The target was a putative auto-transporter adhesin head GIN domain-containing protein from Gammaproteobacteria. The site addressed on it spanned several strands and their adjoining loops.

Target sequence: MNNMNTMKLMLALLASTASYAALAAEKTFTLAAFSSVEARQGINLSIKCAATSSMVVSGPADTLNKLQVTTNNKALLLVNDAADNVRVASPALDITLYTSEPLTGLTGKSGVKIVAPACAVDQSRLTVAGSMGTDIQIEGKTGELVLDLAMGGTFNKKPLPFTADVANVRMSMGTESSLCHIPRINGSLSAGARMSVSPSAQVDTGTTGSFASEISTSDCS

The binder was a nanobody of 125 residues, which began as: EVQLLESGGGEVQPGGSLRLSCAASGFTFSKSIMSWYRQAPGKQREWVSTILFDGFTVYAESVKGRFTISRDNAKNTLYLQMSSLRAEDTAVYYCAKLKNDDDWDDFWTLDFDYWGQGTLVTVKP

Backbone model:
Amino acid sequence: MNNMNTMKLMLALLASTASYAALAAEKTFTLAAFSSVEARQGINLSIKCAATSSMVVSGPADTLNKLQVTTNNKALLLVNDAADNVRVASPALDITLYTSEPLTGLTGKSGVKIVAPACAVDQSRLTVAGSMGTDIQIEGKTGELVLDLAMGGTFNKKPLPFTADVANVRMSMGTESSLCHIPRINGSLSAGARMSVSPSAQVDTGTTGSFASEISTSDCS
Amino acid sequence: EVQLLESGGGEVQPGGSLRLSCAASGFTFSKSIMSWYRQAPGKQREWVSTILFDGFTVYAESVKGRFTISRDNAKNTLYLQMSSLRAEDTAVYYCAKLKNDDDWDDFWTLDFDYWGQGTLVTVKP
């Protein structure tokens, strides 16, 4: 009886040590200059500003080796091709992206997280798009925000110090945003979209059809 | 011809459960974006939940944690499992197919071309 318990304990210890030996790889990429980025399929993207464009990617080696990286007309596209199809509970890639220019576009599709600092945001215009459980967190200032959220996408779900002169929004299918420091907001909300605004904001958003949405001020007060 | 036929409605006590079904035909169900909507008497039709062709789901806040949308592509059937039902869940429930759902990169519109006739769910007070 005691020998069986001793063997079980020894096997458990061996299994636990083997598990920790094979976690992560890291690779540095030199990039052409870009002014917009789109990330797809389980990417955690942390943006930083630098003199030259590059990125550091970390995650499981097999996942990292399947990362697709393309730049076309200053639009950077990052696809975690190890994620099977659109929505997979697969290992995420952690990417620190160094941009040499303020960005005019940030897009995430399918389980993406994007965090961007004020220095990375173009002060004239920023287009932000998030879908399929993407979470986007941005600080800084722009003139015009164009915000497109669908399928559980979120933008500054917890309020952040982000300002714009005007926002043009399209939000649907269980999306959420916080636009606490934007005095003018236009666009449309439907299908359970939820938007937080300043009590003093001038909001001109229509609803189309019979789809419920919510505009509130409680998170911005 | 697209056809959507809901079933499974009925009367239930508060806290009870029901499963709704939507039999679909006339389109490639496995590539479609499908939704449930509901309409209480005298109120606007309200979005409940959406499921994508790959199984990604999203829910209205009022039903999150209580309702589960699912699909069986082999049976061309959409489901809504409802639990912890409340009086405010009393409504006619509609199955809907999203317009232009053959291009999954263009999810920004909520135009629905096709609706079922609905199935009534009554939660007794």
């Amino acid at each position: 009886m005691n020998n069986m318990n001793t063997m079980k304990l020894m096997l458990a210890l061996l299994a636990s040590t083997a598990s920790y030996a094979a976690l992560a790889a890291e690779k540095t990429f030199t990039l052409a200059a870009f002014s917009s980025v789109e990330a797809r399929q389980g990417i955690n993207l942390s943006i930083k500003c630098a003199a030259t464009s590059s990125m550091v990617v970390s995650g499981p080696a097999d996942t990292l080796n399947k990362l697709q990286v393309t730049t076309n007309n200053k639009a950077l596209l990052l696809v975690n091709d190890a994620a099977d199809n659109v929505r997979v509970a697969s290992p995420a890639l952690d990417i620190t992206l160094y941009t040499s220019e303020p960005l005019t576009g940030l897009t995430g599709k399918s389980g993406v997280k994007i965090v961007a600092p004020a220095c990375a945001v173009d002060q004239s215009r920023l287009t932000v798009a998030g879908s399929m459980g993407t979470d986007i967190q941005i600080e800084g200032k722009t003139g015009e925000l164009v915000l497109d959220l669908a399928m559980g996408g979120t933008f500054n779900k917890k309020p952040l110090p982000f300002t714009a002169d005007v926002a043009n929004v399209r939000m649907s299918m269980g999306t959420e945003s916080s636009l606490c420091h934007i005095p003018r907001i236009n666009g449309s909300l439907s299908a359970g979209a939820r938007m937080s605004v300043s009590p003093s904001a001038q909001v001109d958003t229509g609803t189309t059809g019979s789809f419920a949405s919510e505009i509130s001020t409680s998170d911005c007060s | 011809e697209v056809q959507l036929l809901e079933s499974g409605g009925g009367e239930v006590q508060p806290g009870g459960s029901l499963r709704l079904s939507c039999a679909a035909s006339g389109f490639t169900f496995s590539k479609s974006i499908m939704s449930w909507y509901r309409q209480a008497p005298g109120k606007q039709r309200e979005w409940v939940s959406t499921i994508l062709f790959d199984g990604f789901t999203v829910y209205a806040e009022s039903v999150k944690g209580r309702f589960t949308i699912s699909r069986d592509n082999a049976k061309n059937t959409l489901y809504l499992q409802m639990s912890s039902l409340r009086a405010e869940d009393t409504a006619v429930y509609y199955c809907a197919k999203l317009k232009n759902d053959d291009d999954w990169d263009d999810f920004w519109t909520l135009d629905f071309d096709y609706w079922g006739q609905g199935t009534l769910v009554t939660v007794k007070p």

Numbering runs sequentially along each chain, without an antibody scheme. The target's loops offered a greasy surface of Met132, Met151 and Met173, each followed by a glycine, while its strands carried the charged Lys109, Asp148 and Arg170. All structures and outcomes described here came from computation, and none was measured in an experiment.

The first design changed the nanobody's aspartate 54 to asparagine in CDR2 and tryptophan 108 to phenylalanine in CDR3. It was predicted to outbind the starting design. Asp54 had rested against the target's Val86 and Arg87, whereas the neutral Asn54 only grazed Ser110. Trp108 had spread over target residues Ala129 to Ser131, Asp148 to Ala150, and Arg170; Phe108 kept Asp148, Ala150 and Arg170. The smaller ring may have fitted these strands more comfortably, but neither mutation could be credited alone. Both were carried forward.

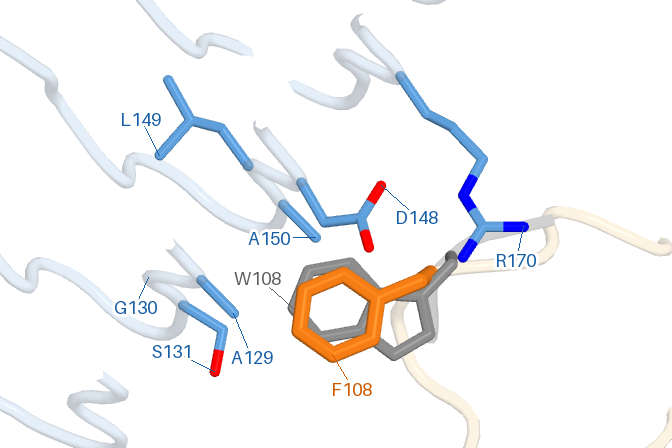
Tryptophan 108 to phenylalanine, with the old side chain in gray, the new one in orange and target residues, including Asp148, Ala150 and Arg170, in blue. These views use one predicted model apiece and draw its polar contacts as dashes; the text goes by what most predictions agree on, which may be fewer bonds.

The next design combined leucine 52 to isoleucine in CDR2 with phenylalanine 108 to leucine. Predicted affinity was essentially unaltered, so neither was kept. Ile52 held the target's Met132 but let go of Met151, and Leu108 retained only Asp148. Meanwhile the binder's Trp104 gained contact with the target's Arg40 and Gln41 and a backbone hydrogen bond to Lys109, perhaps offsetting those losses.

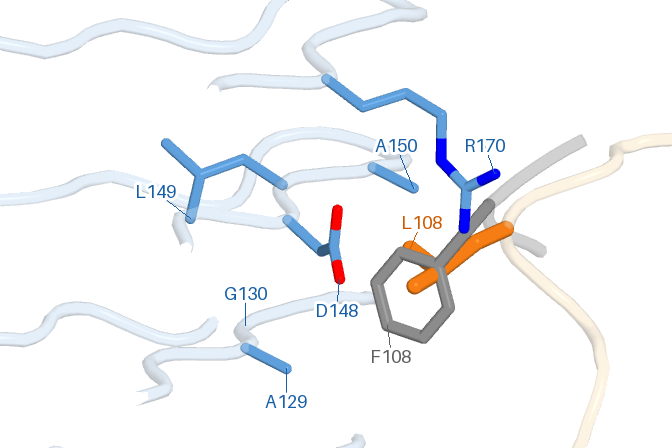
Phenylalanine 108 to leucine, beside the target's Asp148, Ala150 and Arg170.

With asparagine 54 to tyrosine and phenylalanine 56 to arginine, both in CDR2, modelled binding fell far below that of the best design so far. Phe56 had lain against the target's Met132 and Gly133, where glycine's lack of a side chain lets a flat ring approach closely. The variant could not be placed reliably, so its contacts were unknown. Putting a charge on that nonpolar patch was a plausible cause, although the bulky tyrosine may have contributed.

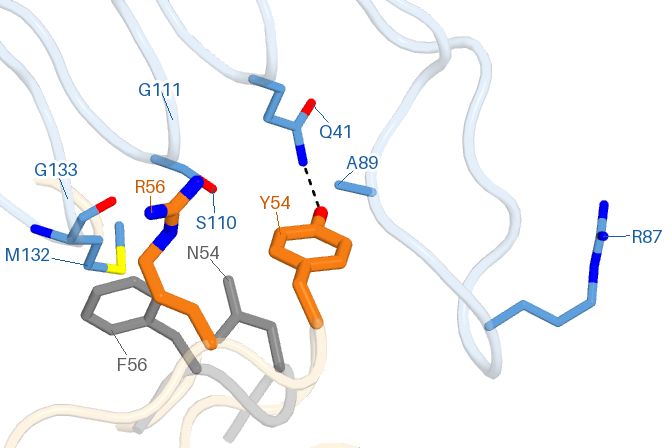
Phenylalanine 56 to arginine and asparagine 54 to tyrosine, with the target's Arg87, Ser110, Met132 and Gly133.

Changing aspartate 105 to asparagine in CDR3 gave what looked, in the model, like neither a better nor a worse binder. Asp105 had formed a salt bridge with the target's Lys109 in the starting design but had no lasting partner in the best design so far. Asn105 made a backbone hydrogen bond to Lys109, and the nanobody shifted, bringing its Asn54, Phe56 and Phe107 against the target's Val86, Val88 and Ser131, respectively. These extra contacts brought no net benefit, and the mutation was set aside.

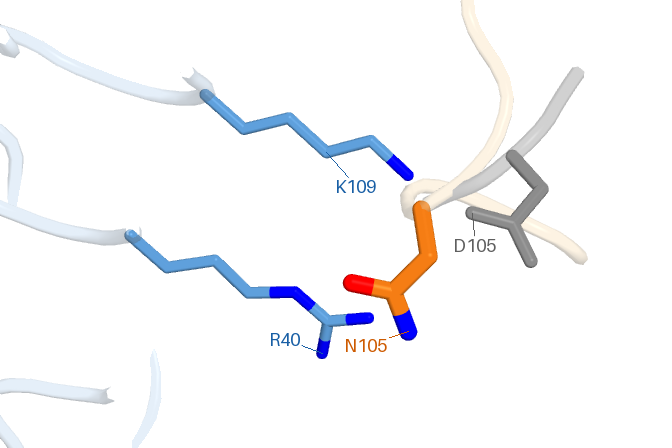
Aspartate 105 to asparagine, near the target's Arg40 and Lys109.

Another design paired serine 35 to arginine in CDR1 with aspartate 105 to arginine. The computed verdict was a severely impaired binder. Neither original residue had a stable target contact in the best design so far, and no trustworthy arrangement emerged for the variant. Arg105 might have been repelled by the target's Arg40 and Lys109, or Arg35 might have been too large for a space that had held serine.

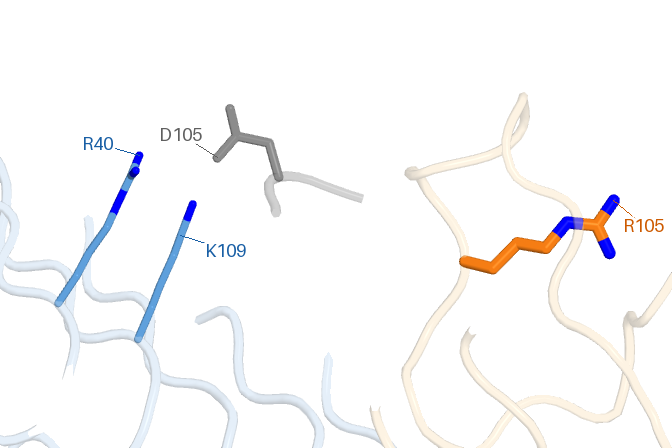
Aspartate 105 to arginine, overlaid on the earlier design's pose, with the target's Arg40 and Lys109.

The binder with threonine 50 to asparagine in CDR2 was predicted to underperform the best design so far. Both side chains only brushed the target's Met151 and Met173. The pose moved, and the binder's Trp104 again picked up the target's Arg40, Gln41 and Lys109, so the contacts did not explain the decline. Possibly an amide suited the methionines less well than threonine, with its methyl group.

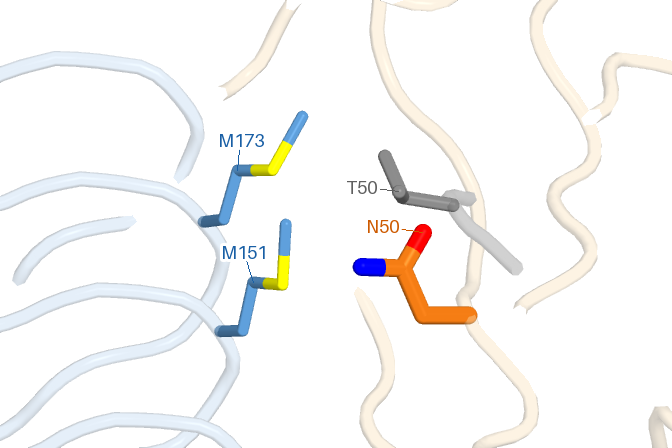
Threonine 50 to asparagine, next to the target's Met151 and Met173.

For phenylalanine 56 to glutamine, expected affinity was compromised. The ring's packing against the target's Met132 and Gly133 gave way to glancing contact with Ser110, Gly111 and Met132. The nanobody shifted and its Trp104 gained contacts, but these apparently could not make up for placing a flexible, polar side chain on a hydrophobic surface.

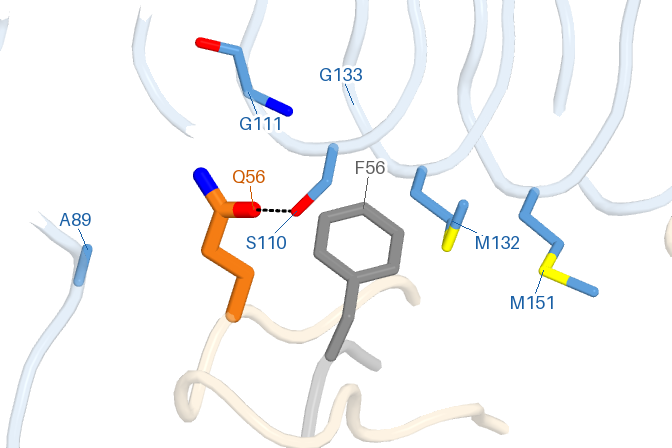
Phenylalanine 56 to glutamine, among the target's Ser110, Gly111, Met132 and Gly133.

With phenylalanine 56 to tryptophan, predicted binding was down relative to the best design so far. The larger ring kept the target's Met132 and Gly133 and added Ser110 and Gly111, but the pose changed. Covering more of the target was therefore not enough, and making room for the indole may have disturbed the fit elsewhere.

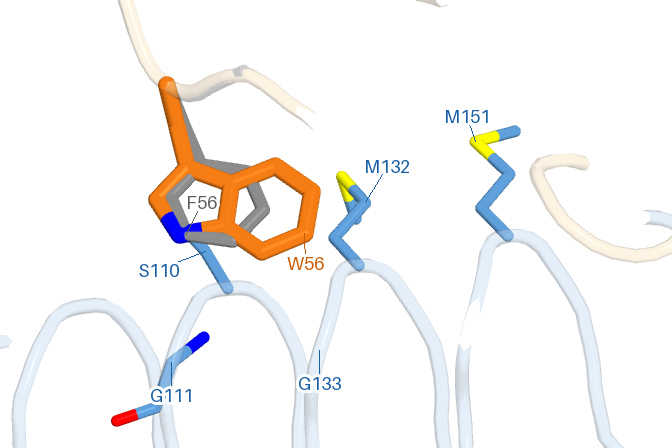
Phenylalanine 56 to tryptophan, with the old binder overlaid on the new pose beside the target's Ser110, Gly111, Met132 and Gly133.

The design with phenylalanine 56 to leucine and phenylalanine 108 to arginine looked like a worse binder in the prediction. It removed the rings that had faced the target's Met132 loop and the strands around Ala150. No dependable pose was found, so the idea that it suffered from lost aromatic packing, or from a positive charge near the target's Arg170, remained an inference.

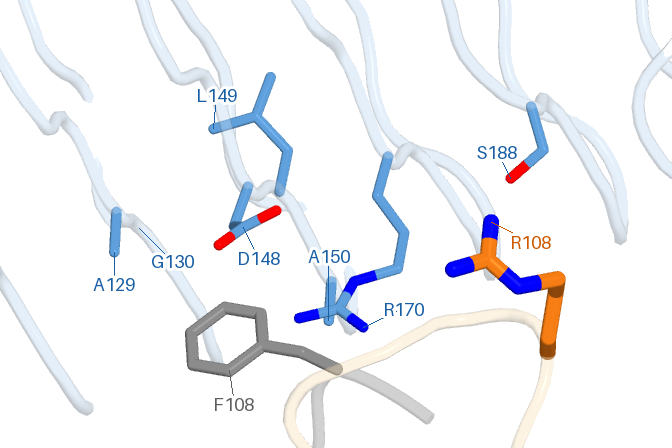
Phenylalanine 108 to arginine, overlaid on the earlier design's pose, with the target's Asp148, Ala150 and Arg170.

Next came phenylalanine 108 to histidine with leucine 110 to methionine, both in CDR3. The predicted verdict was an equivalent binder. His108 still lay against the target's Asp148 and Arg170 and formed hydrogen bonds with both, as well as with Ser172. Met110 lost the contact that leucine had made with the target's Met173, while the binder's Gln44 gained a hydrogen bond to the backbone of the target's Gly209. Polar gains may have balanced a hydrophobic loss. Neither mutation was adopted.

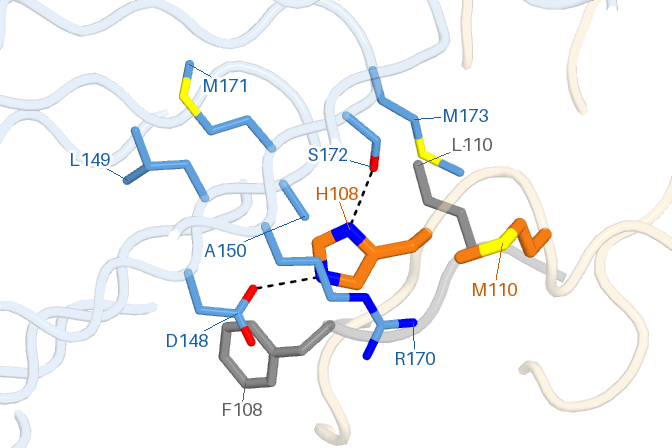
Phenylalanine 108 to histidine and leucine 110 to methionine, with the old binder overlaid on the new pose near the target's Asp148, Arg170, Ser172 and Met173.

The binder with leucine 52 to alanine was predicted to outbind the best design so far by a wide margin. Leucine had touched the target's Met132 and Met151, while alanine reached only Met132. The binder's Trp104 gained packing against the target's Arg40 and Gln41 and a backbone hydrogen bond to Lys109, but the same contacts had appeared in designs that did not improve. A likelier explanation was that the small methyl group relieved crowding against the methionines and let neighboring residues settle. Ala52 was carried forward alongside Asn54 and Phe108.

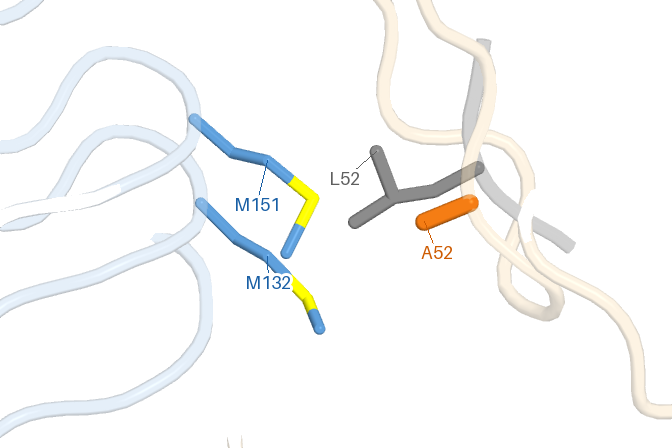
Leucine 52 to alanine, facing the target's Met132 and Met151.

On this new background, isoleucine 33 to valine in CDR1 was combined with tryptophan 104 to aspartate in CDR3. Computed affinity was compromised. Valine, a carbon shorter, scarcely reached the target's Met151, on which isoleucine had rested. Trp104 had engaged the target's Arg40, Gln41, Lys109, Ser110 and Met132, whereas aspartate found no steady partner despite the positive charges in that patch. Both mutations removed packing, so either could have contributed.

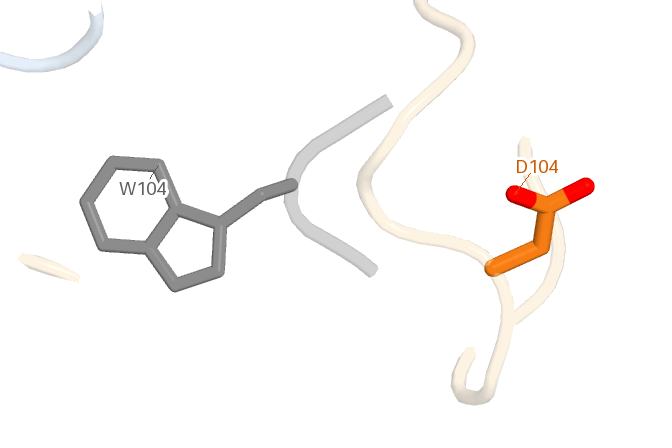
Tryptophan 104 to aspartate, with the old binder overlaid on the new pose and no target residue close enough to be drawn.

With aspartate 106 to glycine in CDR3, modelled binding was flat against the best design so far. Neither residue made a persistent contact with the target, although the binder's Phe108 lost touch with the target's Leu149. The side chain at 106 seemed to matter little to the interface, and aspartate stayed.

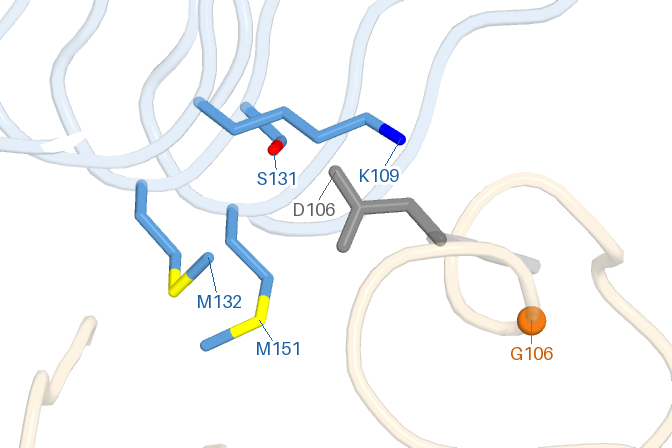
Aspartate 106 to glycine, with the target's Lys109, Ser131, Met132 and Met151.

The design carrying phenylalanine 56 to tryptophan and phenylalanine 108 to arginine looked, by computation, like a worse binder than the best design so far. Trp56 kept the target's Met132 and Gly133 but exchanged Met151 for Val88. Phe108 had covered the target's Ala129, Asp148, Leu149, Ala150 and Arg170. Arginine packed only against Asp148, and its backbone hydrogen bond to Arg170 came with two positive charges close together. Repulsion was a reasonable suspect, though Trp56 had already been unfavorable on its own.

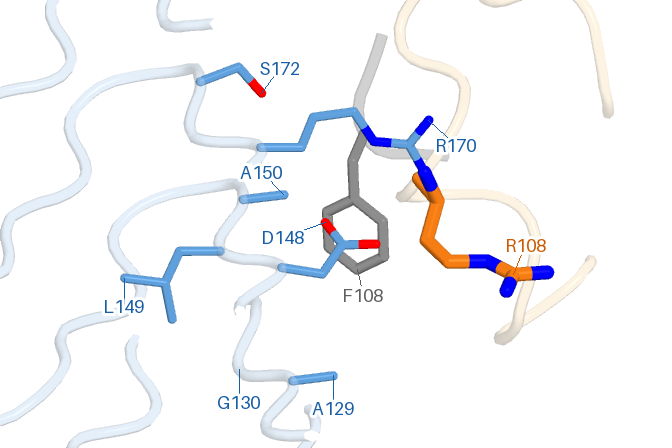
Phenylalanine 108 to arginine, beside the target's Ala129, Asp148, Ala150 and Arg170.

Isoleucine 33 to methionine was then paired with alanine 52 to leucine. The modelled verdict was a greatly impaired binder. Both side chains touched more of the target, with Met33 adding Met173 and Leu52 regaining Met151, and the binder's Glu61 formed a salt bridge with the target's Arg194. However, the binder's Asn54 lost a hydrogen bond to the target's Ser110, its Val58 left Met173, and its contacts with the target's Phe211 were rearranged. This fitted the idea of crowding at position 52, although Met33 may have shared the blame.

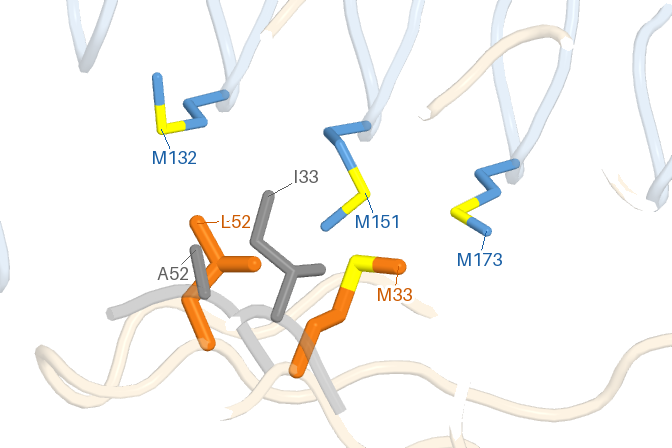
Alanine 52 to leucine and isoleucine 33 to methionine, against the target's Met132, Met151 and Met173.

The binder with alanine 52 to valine and, in CDR3, leucine 98 to alanine was expected to underperform the best design so far. Valine still met the target's Met132, while Ala98 gave up a faint contact with Met173. New contacts appeared, including the same Glu61 salt bridge, but the binder's Ile33 came away from the target's Met151. Even modest bulk at 52 may have been unwelcome, or shortening Leu98 may have removed support for CDR3.

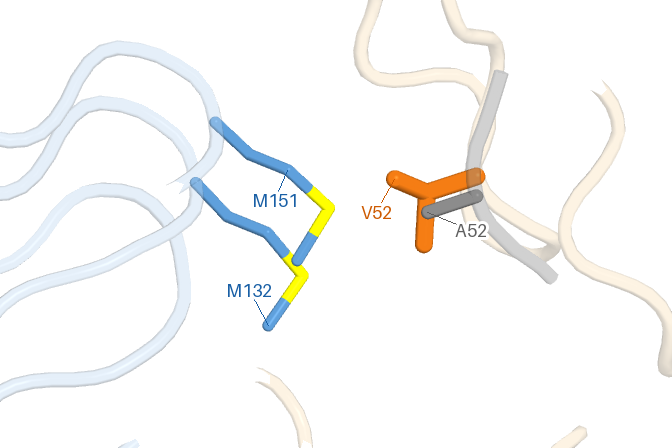
Alanine 52 to valine, near the target's Met132 and Met151.

For asparagine 54 to glutamate with tryptophan 104 to phenylalanine, predicted affinity was heavily compromised. Glu54 lost the hydrogen bond to the target's Ser110 and merely skimmed Arg87. Phe104 preserved contact with the target's Gln41, Lys109 and Met132, including the backbone hydrogen bond, but no longer reached Arg40 or Ser110. The binder's Thr50, Ala52 and Val58 also lost methionine contacts, suggesting a broader loosening of CDR2 that could not be assigned to either mutation alone.

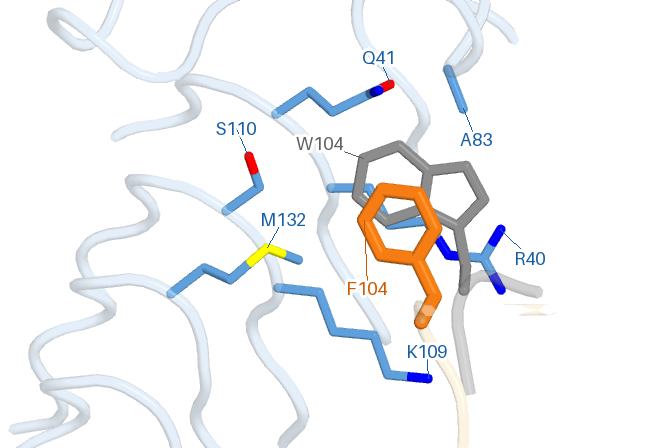
Tryptophan 104 to phenylalanine, among the target's Arg40, Gln41, Lys109, Ser110 and Met132.

The best design overall carried leucine 52 to alanine, aspartate 54 to asparagine and tryptophan 108 to phenylalanine. It was predicted to bind far better than the starting nanobody, with moderate confidence in the modelled interface.

Final sequence: EVQLLESGGGEVQPGGSLRLSCAASGFTFSKSIMSWYRQAPGKQREWVSTIAFNGFTVYAESVKGRFTISRDNAKNTLYLQMSSLRAEDTAVYYCAKLKNDDDWDDFFTLDFDYWGQGTLVTVKP

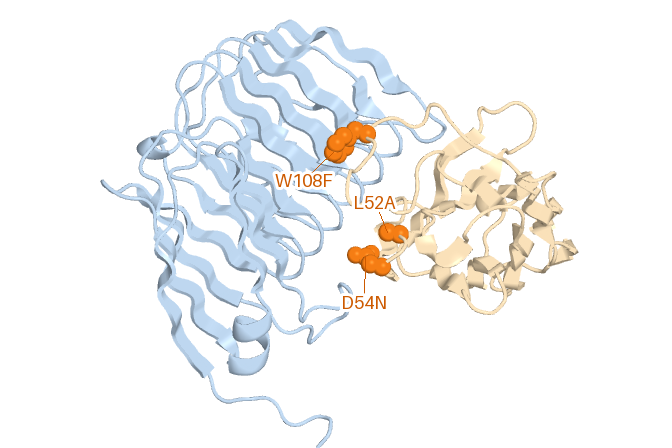
The whole final complex, with the target in pale blue, the binder in pale orange and the mutated Ala52, Asn54 and Phe108 side chains as orange spheres.

Taken together, the predictions favored a binder that covered the target's Met132, Met151 and Met173 without crowding them. The binder's Ile33, Thr50, Phe56, Val58 and Leu110 supplied much of that cover, with framework residues Glu46, Trp47 and Ala60 extending the interface to the target's Ser210 and Phe211. Single mutations gave the clearest preferences: a small alanine over leucine at 52, phenylalanine over glutamine or tryptophan at 56, and threonine over asparagine at 50.

Paired mutations pointed more tentatively to a neutral amide at 54 for the target's Ser110, a broad tryptophan ring at 104 for the patch around Arg40 and Lys109, and a medium-sized side chain such as phenylalanine at 108 for Asp148, Ala150 and Arg170. Positions 105 and 106 each tolerated the loss of a negative charge. The predictions argued against extra bulk beside the methionines and against arginine, since every design that introduced one fared worse, and they gave no reason to prefer a mutation simply because it added contacts.